# Shaping an antibody against the TAFH domain of TAF4B

Let us begin with a phenylalanine, set on a target helix where different antibody loops converge. Around it lie leucines and other aromatic rings, bordered by polar side chains. It belongs to the TAFH domain of mouse transcription initiation factor TFIID subunit 4B.

Here is the target: ENVKKCKNFLSMLIKLACSGSQSPEMGQNVKRLVEQLLDAEIEAEEFTRKLYIELKSAPQPHLVPFLKKSVVALRQLLPNSQSFIENCVKEVSGDVVI

And here is our starting antibody Fv: VH: EVQLVQSGAEVKKPGSSVKVSCKASGGTSFRILISWVRQAPGQGLEWMGGIIPLYDYTNYAQKFQGRVTITADESTSTAYMELSSLRSEDTAVYYCARQAALTPNPEESVLSWGQGTLVTVSS VL: NFMLTQPHSVSESPGKTVTISCTRSSGSIGSSFVYWYQQRPGSAPTTVIYRNSYRPSGVPDRFSGSIDSSSNSASLTISGLKTEDEADYYCQSEDSSTGIVVFGGGTKLTVL

The two are predicted to dock like this:
Amino acid sequence: ENVKKCKNFLSMLIKLACSGSQSPEMGQNVKRLVEQLLDAEIEAEEFTRKLYIELKSAPQPHLVPFLKKSVVALRQLLPNSQSFIENCVKEVSGDVVI
Amino acid sequence: EVQLVQSGAEVKKPGSSVKVSCKASGGTSFRILISWVRQAPGQGLEWMGGIIPLYDYTNYAQKFQGRVTITADESTSTAYMELSSLRSEDTAVYYCARQAALTPNPEESVLSWGQGTLVTVSS
Amino acid sequence: NFMLTQPHSVSESPGKTVTISCTRSSGSIGSSFVYWYQQRPGSAPTTVIYRNSYRPSGVPDRFSGSIDSSSNSASLTISGLKTEDEADYYCQSEDSSTGIVVFGGGTKLTVL
């Protein structure tokens, strides 16, 4: 359940950053942060710090503990981070065929 | 622009419970913080707790720990605050307030307030 | 786990400028955003300042917010005071480590 919520959270971050009202640079940067998190190149603390800077957002309370509980299991569920990110981008464009 | 509509006023007896609802229209509900704030007659604003539905996370002020339960139903975009073991000092107007938790759009950081729900506790 | 202290009341004449302080008791005022709310009698609060210094659409530019790290405080400044500004004003911040939300005690502004 926490793994599914984490997957949905990361998917929605990509969709938010890649939406038409945002700069292309923000979309690329958020995708890179999610990729690095899923590939274990960064952990929850560094991910959230950089995310707040990129989104120009106030710190979200309890985001770090939430990610710590779920991201390890999510990495095992999603062995191909690029496929996950590509699917999120397809949903923004509306070209997803099921 | 998000509108928050709360359930109507209630009169309760000491020892009972009250559950106040807060329905949001517009915006994206899954990235939000919903807070509950009360105001006793002639008093200031007092934070009771809040929920971030995406994380399934609740946080309560110590004063209300054990008496307050905050929940959300994302399918109906409705948050609830339930306060148990009511006393006369719980007579207050109860507000819900909503803020987008993570957003690049600064106008979505503006806290939206419900109209308030008067809860009167009397015998 | 911190308190936000506001003066209980302030008063000033129409056309003048008033500043309402909001002092944080522990931890840095700059560690979280400060919000300011206006509440007229019988009404729900409304936001007049968000993220320290920004005004929502519809709030006159005579309302301004600022942060002073040296005094560990935030300030709401209202210039060109009007009788309609008579209200209670609350500052609000949060503990970034716990997510506990703190309101100031409120300031009653009287416009003489």

Every structure and binding outcome here is a prediction, with no affinity experiment behind it. Binder residues carry HC or LC, for heavy or light chain, and are numbered sequentially along each chain; unprefixed residues are the target's.

Our phenylalanine is F9. At the start it meets HC L54 and HC Y55 of CDR-H2, and HC L102 of CDR-H3. Each trial is compared with the best design so far, which we call the reference.

## Trial 1: HC P53I and HC Y55F

Looking at HC P53I with HC Y55F, the predicted binding verdict is neutral. HC 53 makes no lasting contact either way. HC F55 keeps F9, L63 and F66 and adds a backbone hydrogen bond to K5, so the tyrosine hydroxyl seems dispensable. We keep the starting design.

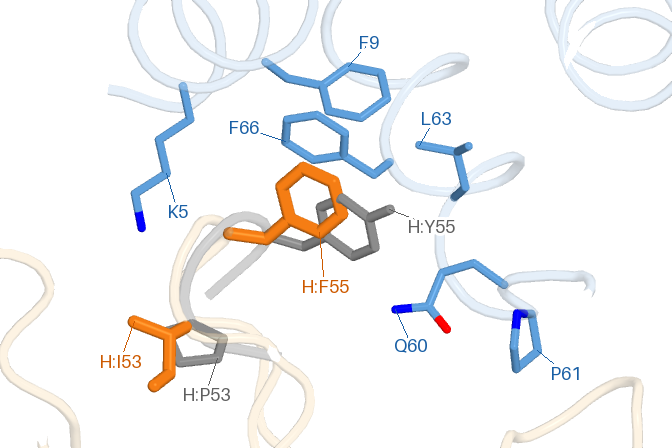
HC Y55F and HC P53I, old side chains gray and new orange, with target F9, L63 and F66 in blue. In every panel, a dashed line is a polar contact in that particular model; the description keeps to bonds found in a majority of the models.

## Trial 2: HC Y55I and HC E107R

Introducing HC Y55I and HC E107R decreases predicted affinity. HC E107 has no steady partner, so we might suspect the loss of the ring against F9, L63 and F66, but the new complex cannot be modelled reliably.

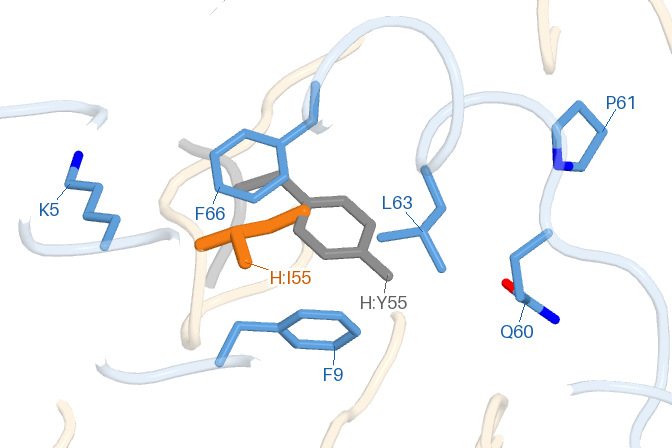
HC Y55I with F9, L63 and F66.

## Trial 3: HC A101V and HC L102I

Applied together, HC A101V and HC L102I are predicted to benefit binding. The binder shifts, and HC V101 rests on Q60, forming a backbone hydrogen bond where alanine only grazes. HC I102 keeps F9 and Q60 but trades L13 and Y52 for L63. A firmer hold on the target loop may explain the gain. Both changes enter the reference.

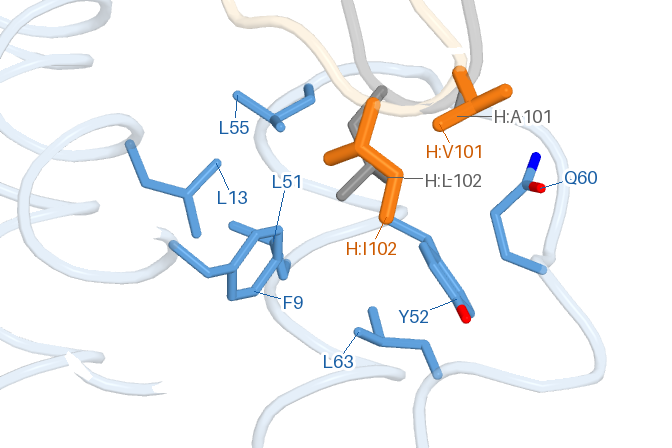
HC L102I and HC A101V with F9, Y52, Q60 and L63.

## Trial 4: HC N105G and HC E108L

For HC N105G with HC E108L, the computed verdict is unfavorable. The original CDR-H3 residues merely brush Q22 and L16, respectively, and the variant's placement is uncertain, so contacts offer little explanation.

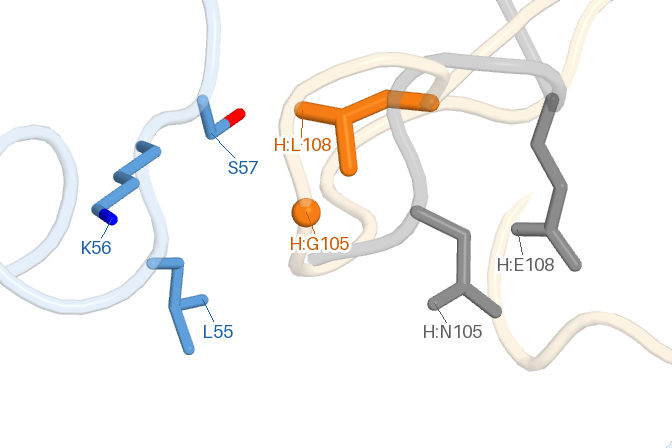
HC E108L and HC N105G with L55, K56 and S57, the old binder overlaid on the new pose.

## Trial 5: HC R31A and HC I102L

Introducing HC R31A and HC I102L greatly increases predicted affinity. The restored leucine keeps F9 and exchanges Q60 and L63 for L51, Y52 and L55. In CDR-H1, an arginine skimming M12 and L16 disappears, and neighbouring HC F30 settles onto L13 and L16. Removing charge beside this greasy helix plausibly helps, though we cannot divide the credit. We carry both forward.

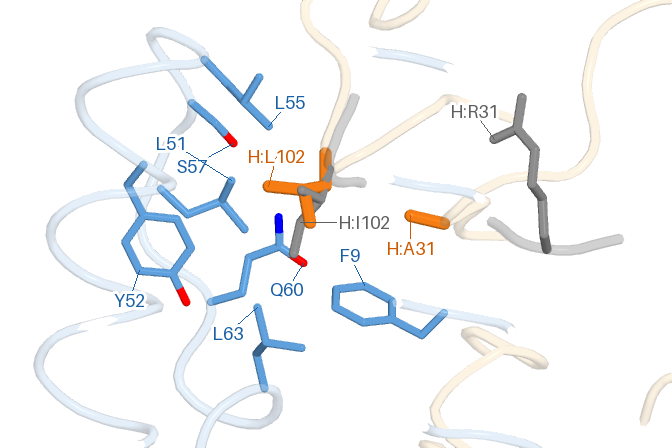
HC I102L and HC R31A with F9, L51, Y52 and L55.

## Trial 6: HC L102R and HC P104T

Applied to this reference, HC L102R and HC P104T are predicted to be severely detrimental. No dependable pose emerges. Arginine probably fits poorly among the leucine's nonpolar partners, while threonine replaces a rigid proline lying against L16, Q22, M26 and L55.

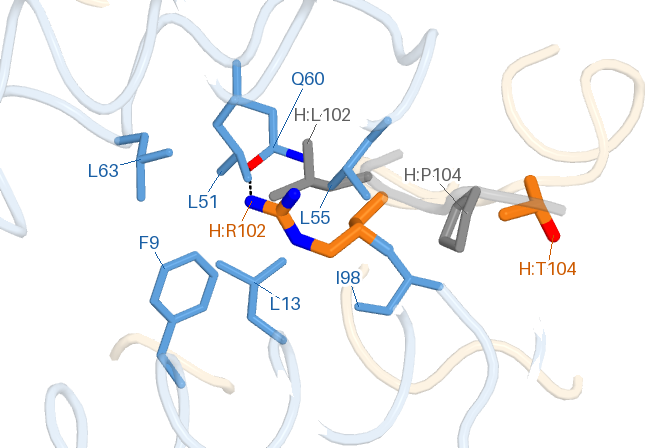
HC L102R and HC P104T with F9, L13, L51 and L55.

## Trial 7: HC L54F and HC Y55I

Looking at HC L54F with HC Y55I, the prediction is unfavorable. HC F54 adds N8, but HC I55 lets go of F9 and L63, keeping H62 and F66. HC V101 also loses its backbone hydrogen bonds to S57 and Q60, which may contribute.

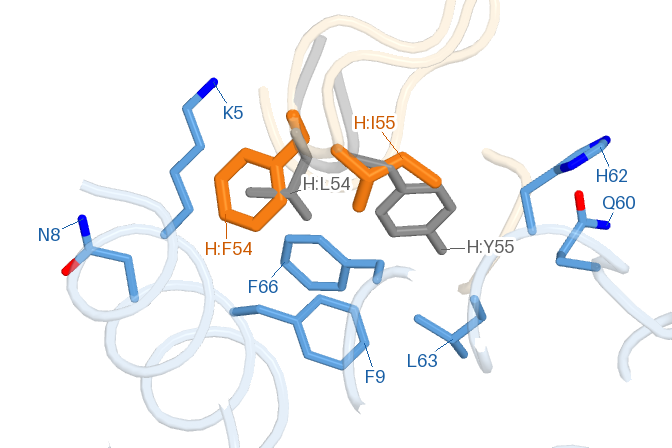
HC Y55I and HC L54F with N8, F9, H62 and F66.

## Trial 8: HC Y55K, HC Y57F and HC L102I

Introducing HC Y55K, HC Y57F and HC L102I sharply lowers modelled affinity. The binder cannot be placed with confidence. All three positions touch the target in the reference, but my suspect is lysine, whose charge would face F9, L63 and F66.

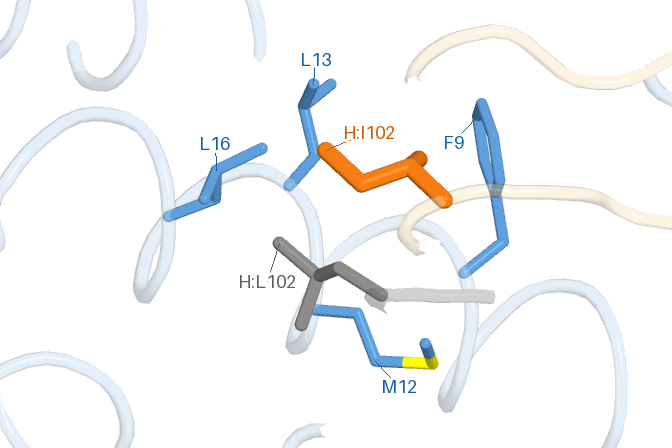
HC L102I with F9, M12, L13 and L16, the old binder overlaid on the new pose.

## Trial 9: HC V101H and HC N105L

Applied together, HC V101H and HC N105L are predicted to be neutral. Histidine adds a hydrogen bond to Q60 but loses the backbone bond to S57, while leucine finds G20. Gains and losses seem to cancel, and the reference stands.

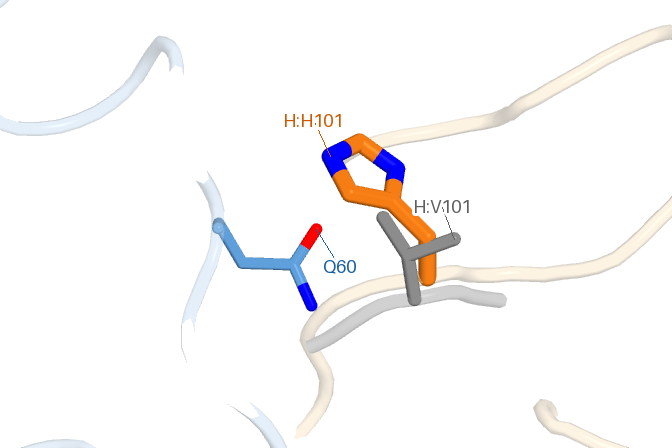
HC V101H with Q60.

## Trial 10: HC I52V, HC Y57W and LC S96T

For HC I52V, HC Y57W and LC S96T, the computed verdict is slightly favorable. HC V52 withdraws from H62, while HC W57 stays against it, perhaps offering a broader ring face. In CDR-L3, LC T96 only skims P59 and P61. All three join the reference.

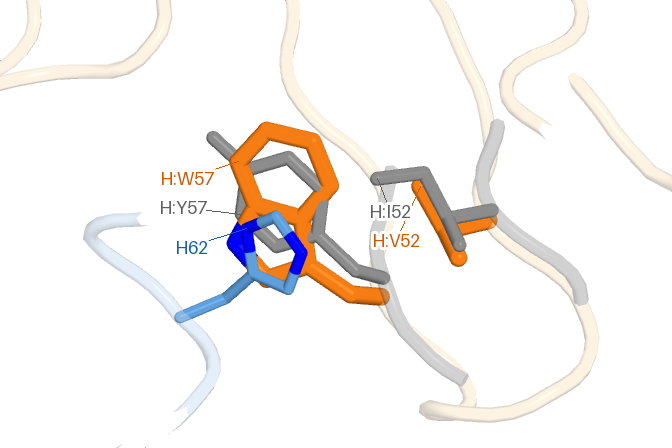
HC Y57W and HC I52V with H62.

## Trial 11: HC F30V and LC E94M

Introducing HC F30V and LC E94M leaves predicted affinity about the same. Valine loses L16 but retains F9, M12 and L13, so a smaller hydrophobe may suffice. LC M94 gives up only a faint touch on P61. Neither is kept.

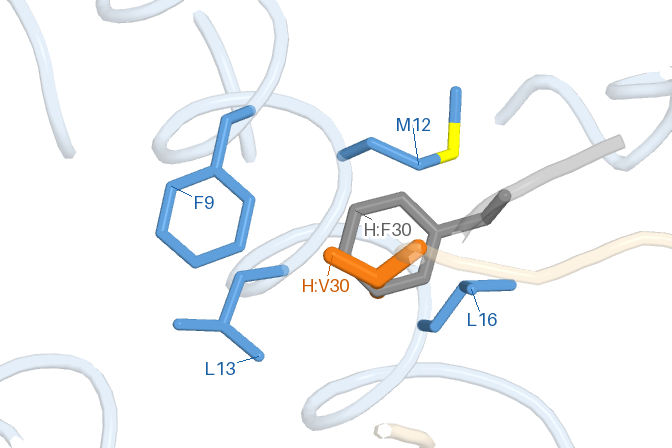
HC F30V with F9, M12, L13 and L16.

## Trial 12: HC V52Y and HC P104L

In this binder, HC V52Y and HC P104L are expected to harm binding. Tyrosine reaches P61, and leucine exchanges A17 and Q22 for M26 and L55, while HC Y55 loses F9. The new contacts may not repay the loss of proline's constraint on CDR-H3.

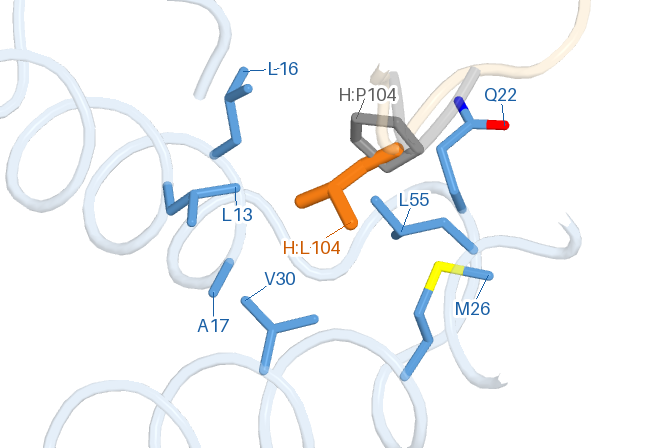
HC P104L with L16, A17, Q22, M26 and L55.

## Trial 13: LC S97K and LC T98I

Looking at LC S97K with LC T98I, the predicted verdict is neutral. Both positions hover at P61 before and after, with isoleucine also grazing H62, probably too peripheral to matter. The reference stays.

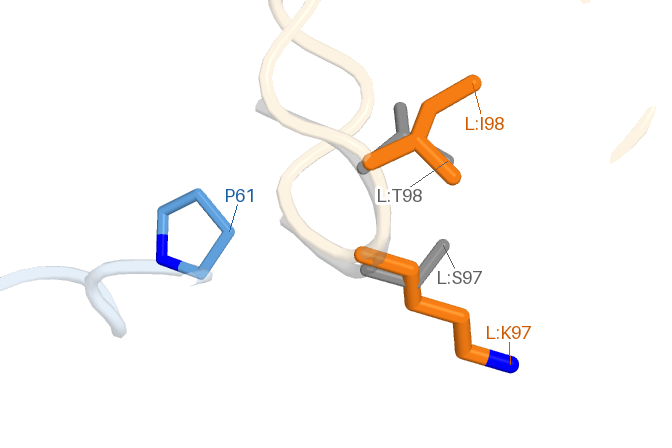
LC T98I and LC S97K with P61.

## Trial 14: HC Y55V and LC F33I

Introducing HC Y55V and LC F33I reduces computed affinity. HC V55 gains H62 but loses F9 and L63, and in CDR-L1, LC I33 keeps A58 but loses S57. These branched side chains apparently cover less than the rings do.

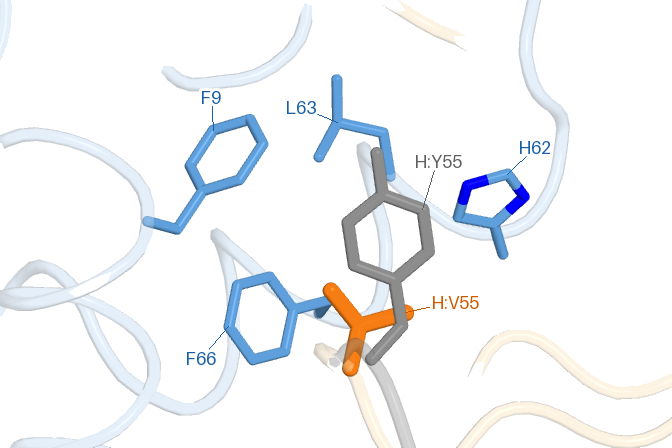
HC Y55V with F9, H62, L63 and F66.

## Trial 15: HC L54F and HC V101P

Applied together, HC L54F and HC V101P are predicted to weaken binding. HC F54 adds N8 and F66, but HC P101 loses the backbone hydrogen bond to Q60. Proline has no amide hydrogen to donate, making that a plausible cause.

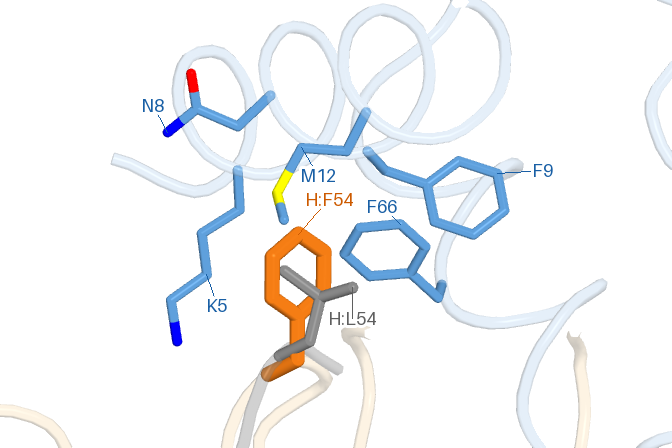
HC L54F with N8, F9 and F66.

## Trial 16: LC F33L and LC T96D

For LC F33L with LC T96D, the modelled verdict is unfavorable. The ring lying on S57 and A58 becomes a leucine that scarcely reaches A58. Since LC 96 remains marginal near P61, lost packing seems the likelier explanation, though the new charge could matter.

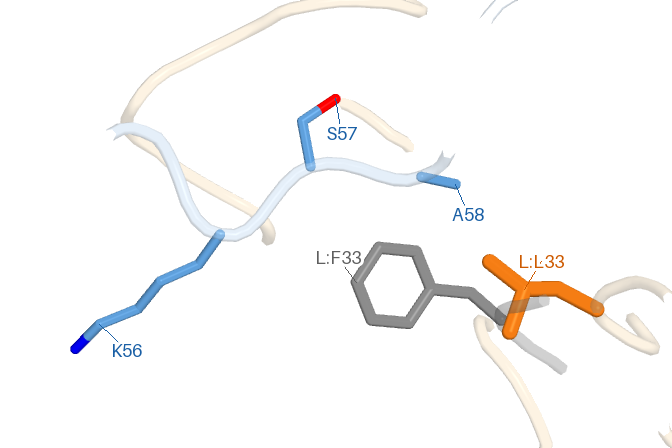
LC F33L with K56, S57 and A58.

## Trial 17: HC A31M and HC L54F

Introducing HC A31M and HC L54F increases predicted affinity. Methionine reaches F9, which alanine does not. HC F54 keeps F9, adds K5 and F66, and makes a backbone hydrogen bond to K5. Together they seem to enclose our phenylalanine more fully, and both enter the reference.

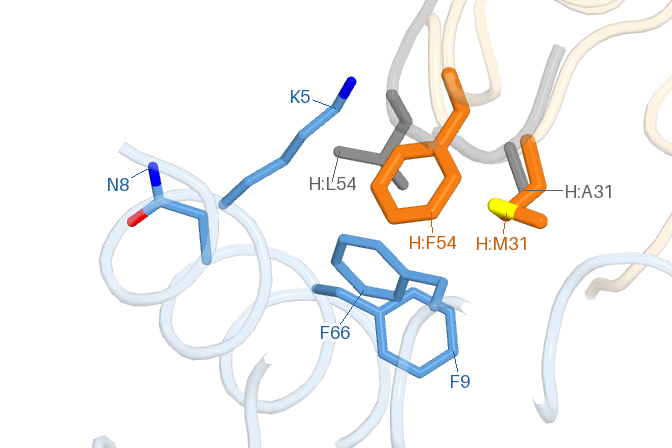
HC L54F and HC A31M with K5, F9 and F66.

## Trial 18: HC W57Q and HC P104L

Applied here, HC W57Q and HC P104L are predicted to be strongly detrimental. Glutamine still touches H62 but lacks tryptophan's hydrogen bond to it. Leucine trades L13 for S21 and M26, and the backbone bonds to K5 and Q60 vanish, suggesting a disturbance across the interface.

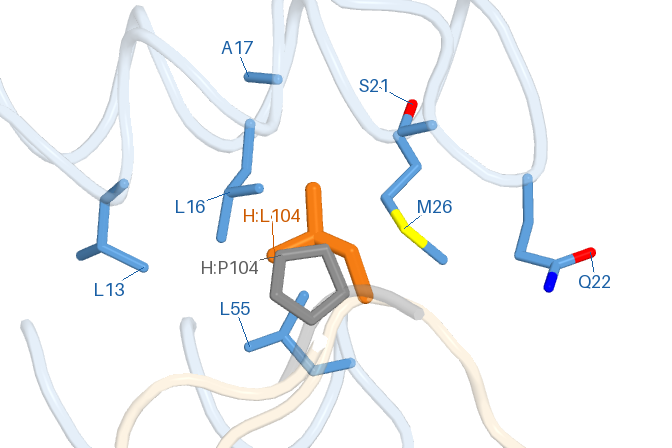
HC P104L with L13, L16, S21 and M26.

## Trial 19: HC Y55I and HC L102I

Looking at HC Y55I with HC L102I, the predicted verdict is neutral. HC I55 swaps H62 and L63 for F66, while HC I102 keeps Y52, gains Q60 and loses F9, L51 and L55. The contacts do not explain why this costs so little. Neither change is kept.

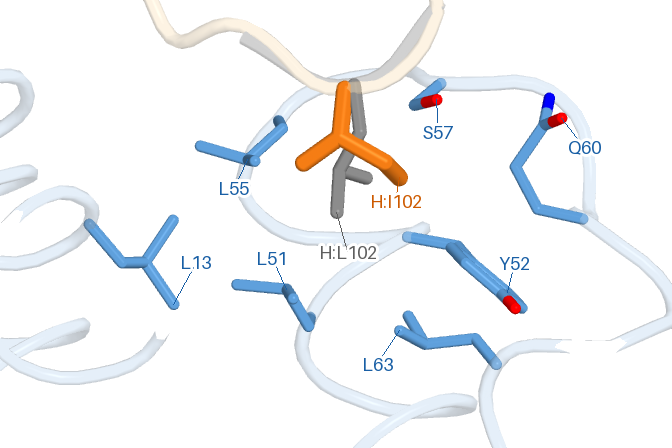
HC L102I with L51, Y52, L55 and Q60.

## The final design and the target's preferences

Our overall best comes from trial 17 and is predicted to bind far better than the start. It carries HC R31M, HC I52V, HC L54F, HC Y57W, HC A101V and LC S96T.

Here is its sequence: VH: EVQLVQSGAEVKKPGSSVKVSCKASGGTSFMILISWVRQAPGQGLEWMGGIVPFYDWTNYAQKFQGRVTITADESTSTAYMELSSLRSEDTAVYYCARQAVLTPNPEESVLSWGQGTLVTVSS VL: NFMLTQPHSVSESPGKTVTISCTRSSGSIGSSFVYWYQQRPGSAPTTVIYRNSYRPSGVPDRFSGSIDSSSNSASLTISGLKTEDEADYYCQSEDTSTGIVVFGGGTKLTVL

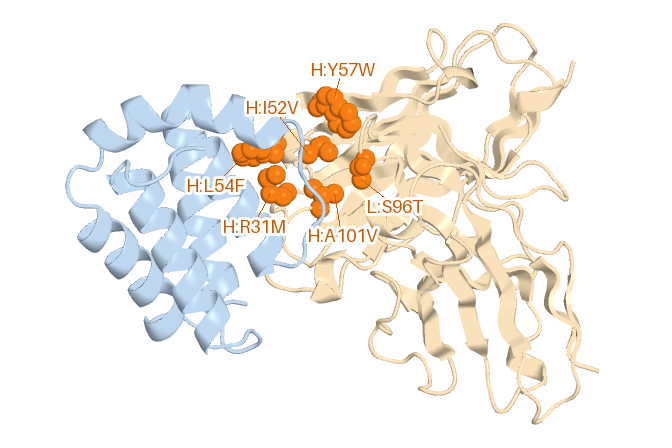
The final complex, target pale blue and binder pale orange, with side chains that differ from the start as orange spheres.

So what does this target want? Because changes always come in groups, our answers are inferences. The predictions favor a hydrophobic collar around F9: phenylalanine or valine at HC 30, methionine at HC 31 paired with phenylalanine at HC 54, and leucine at HC 102, where isoleucine is sometimes tolerated. HC F54 also appears in losing combinations, so its context matters.

Beyond that collar, they favor proline at HC 104 against L16, tryptophan at HC 57 against H62, and a residue such as valine at HC 101 whose backbone can bond to Q60. Aromatic rings are the safer choice at LC 33 and HC 55, although HC I55 passes in one setting.

The predictions argue against positive charge at HC 55 or HC 102, proline at HC 101, and replacing the proline at HC 104.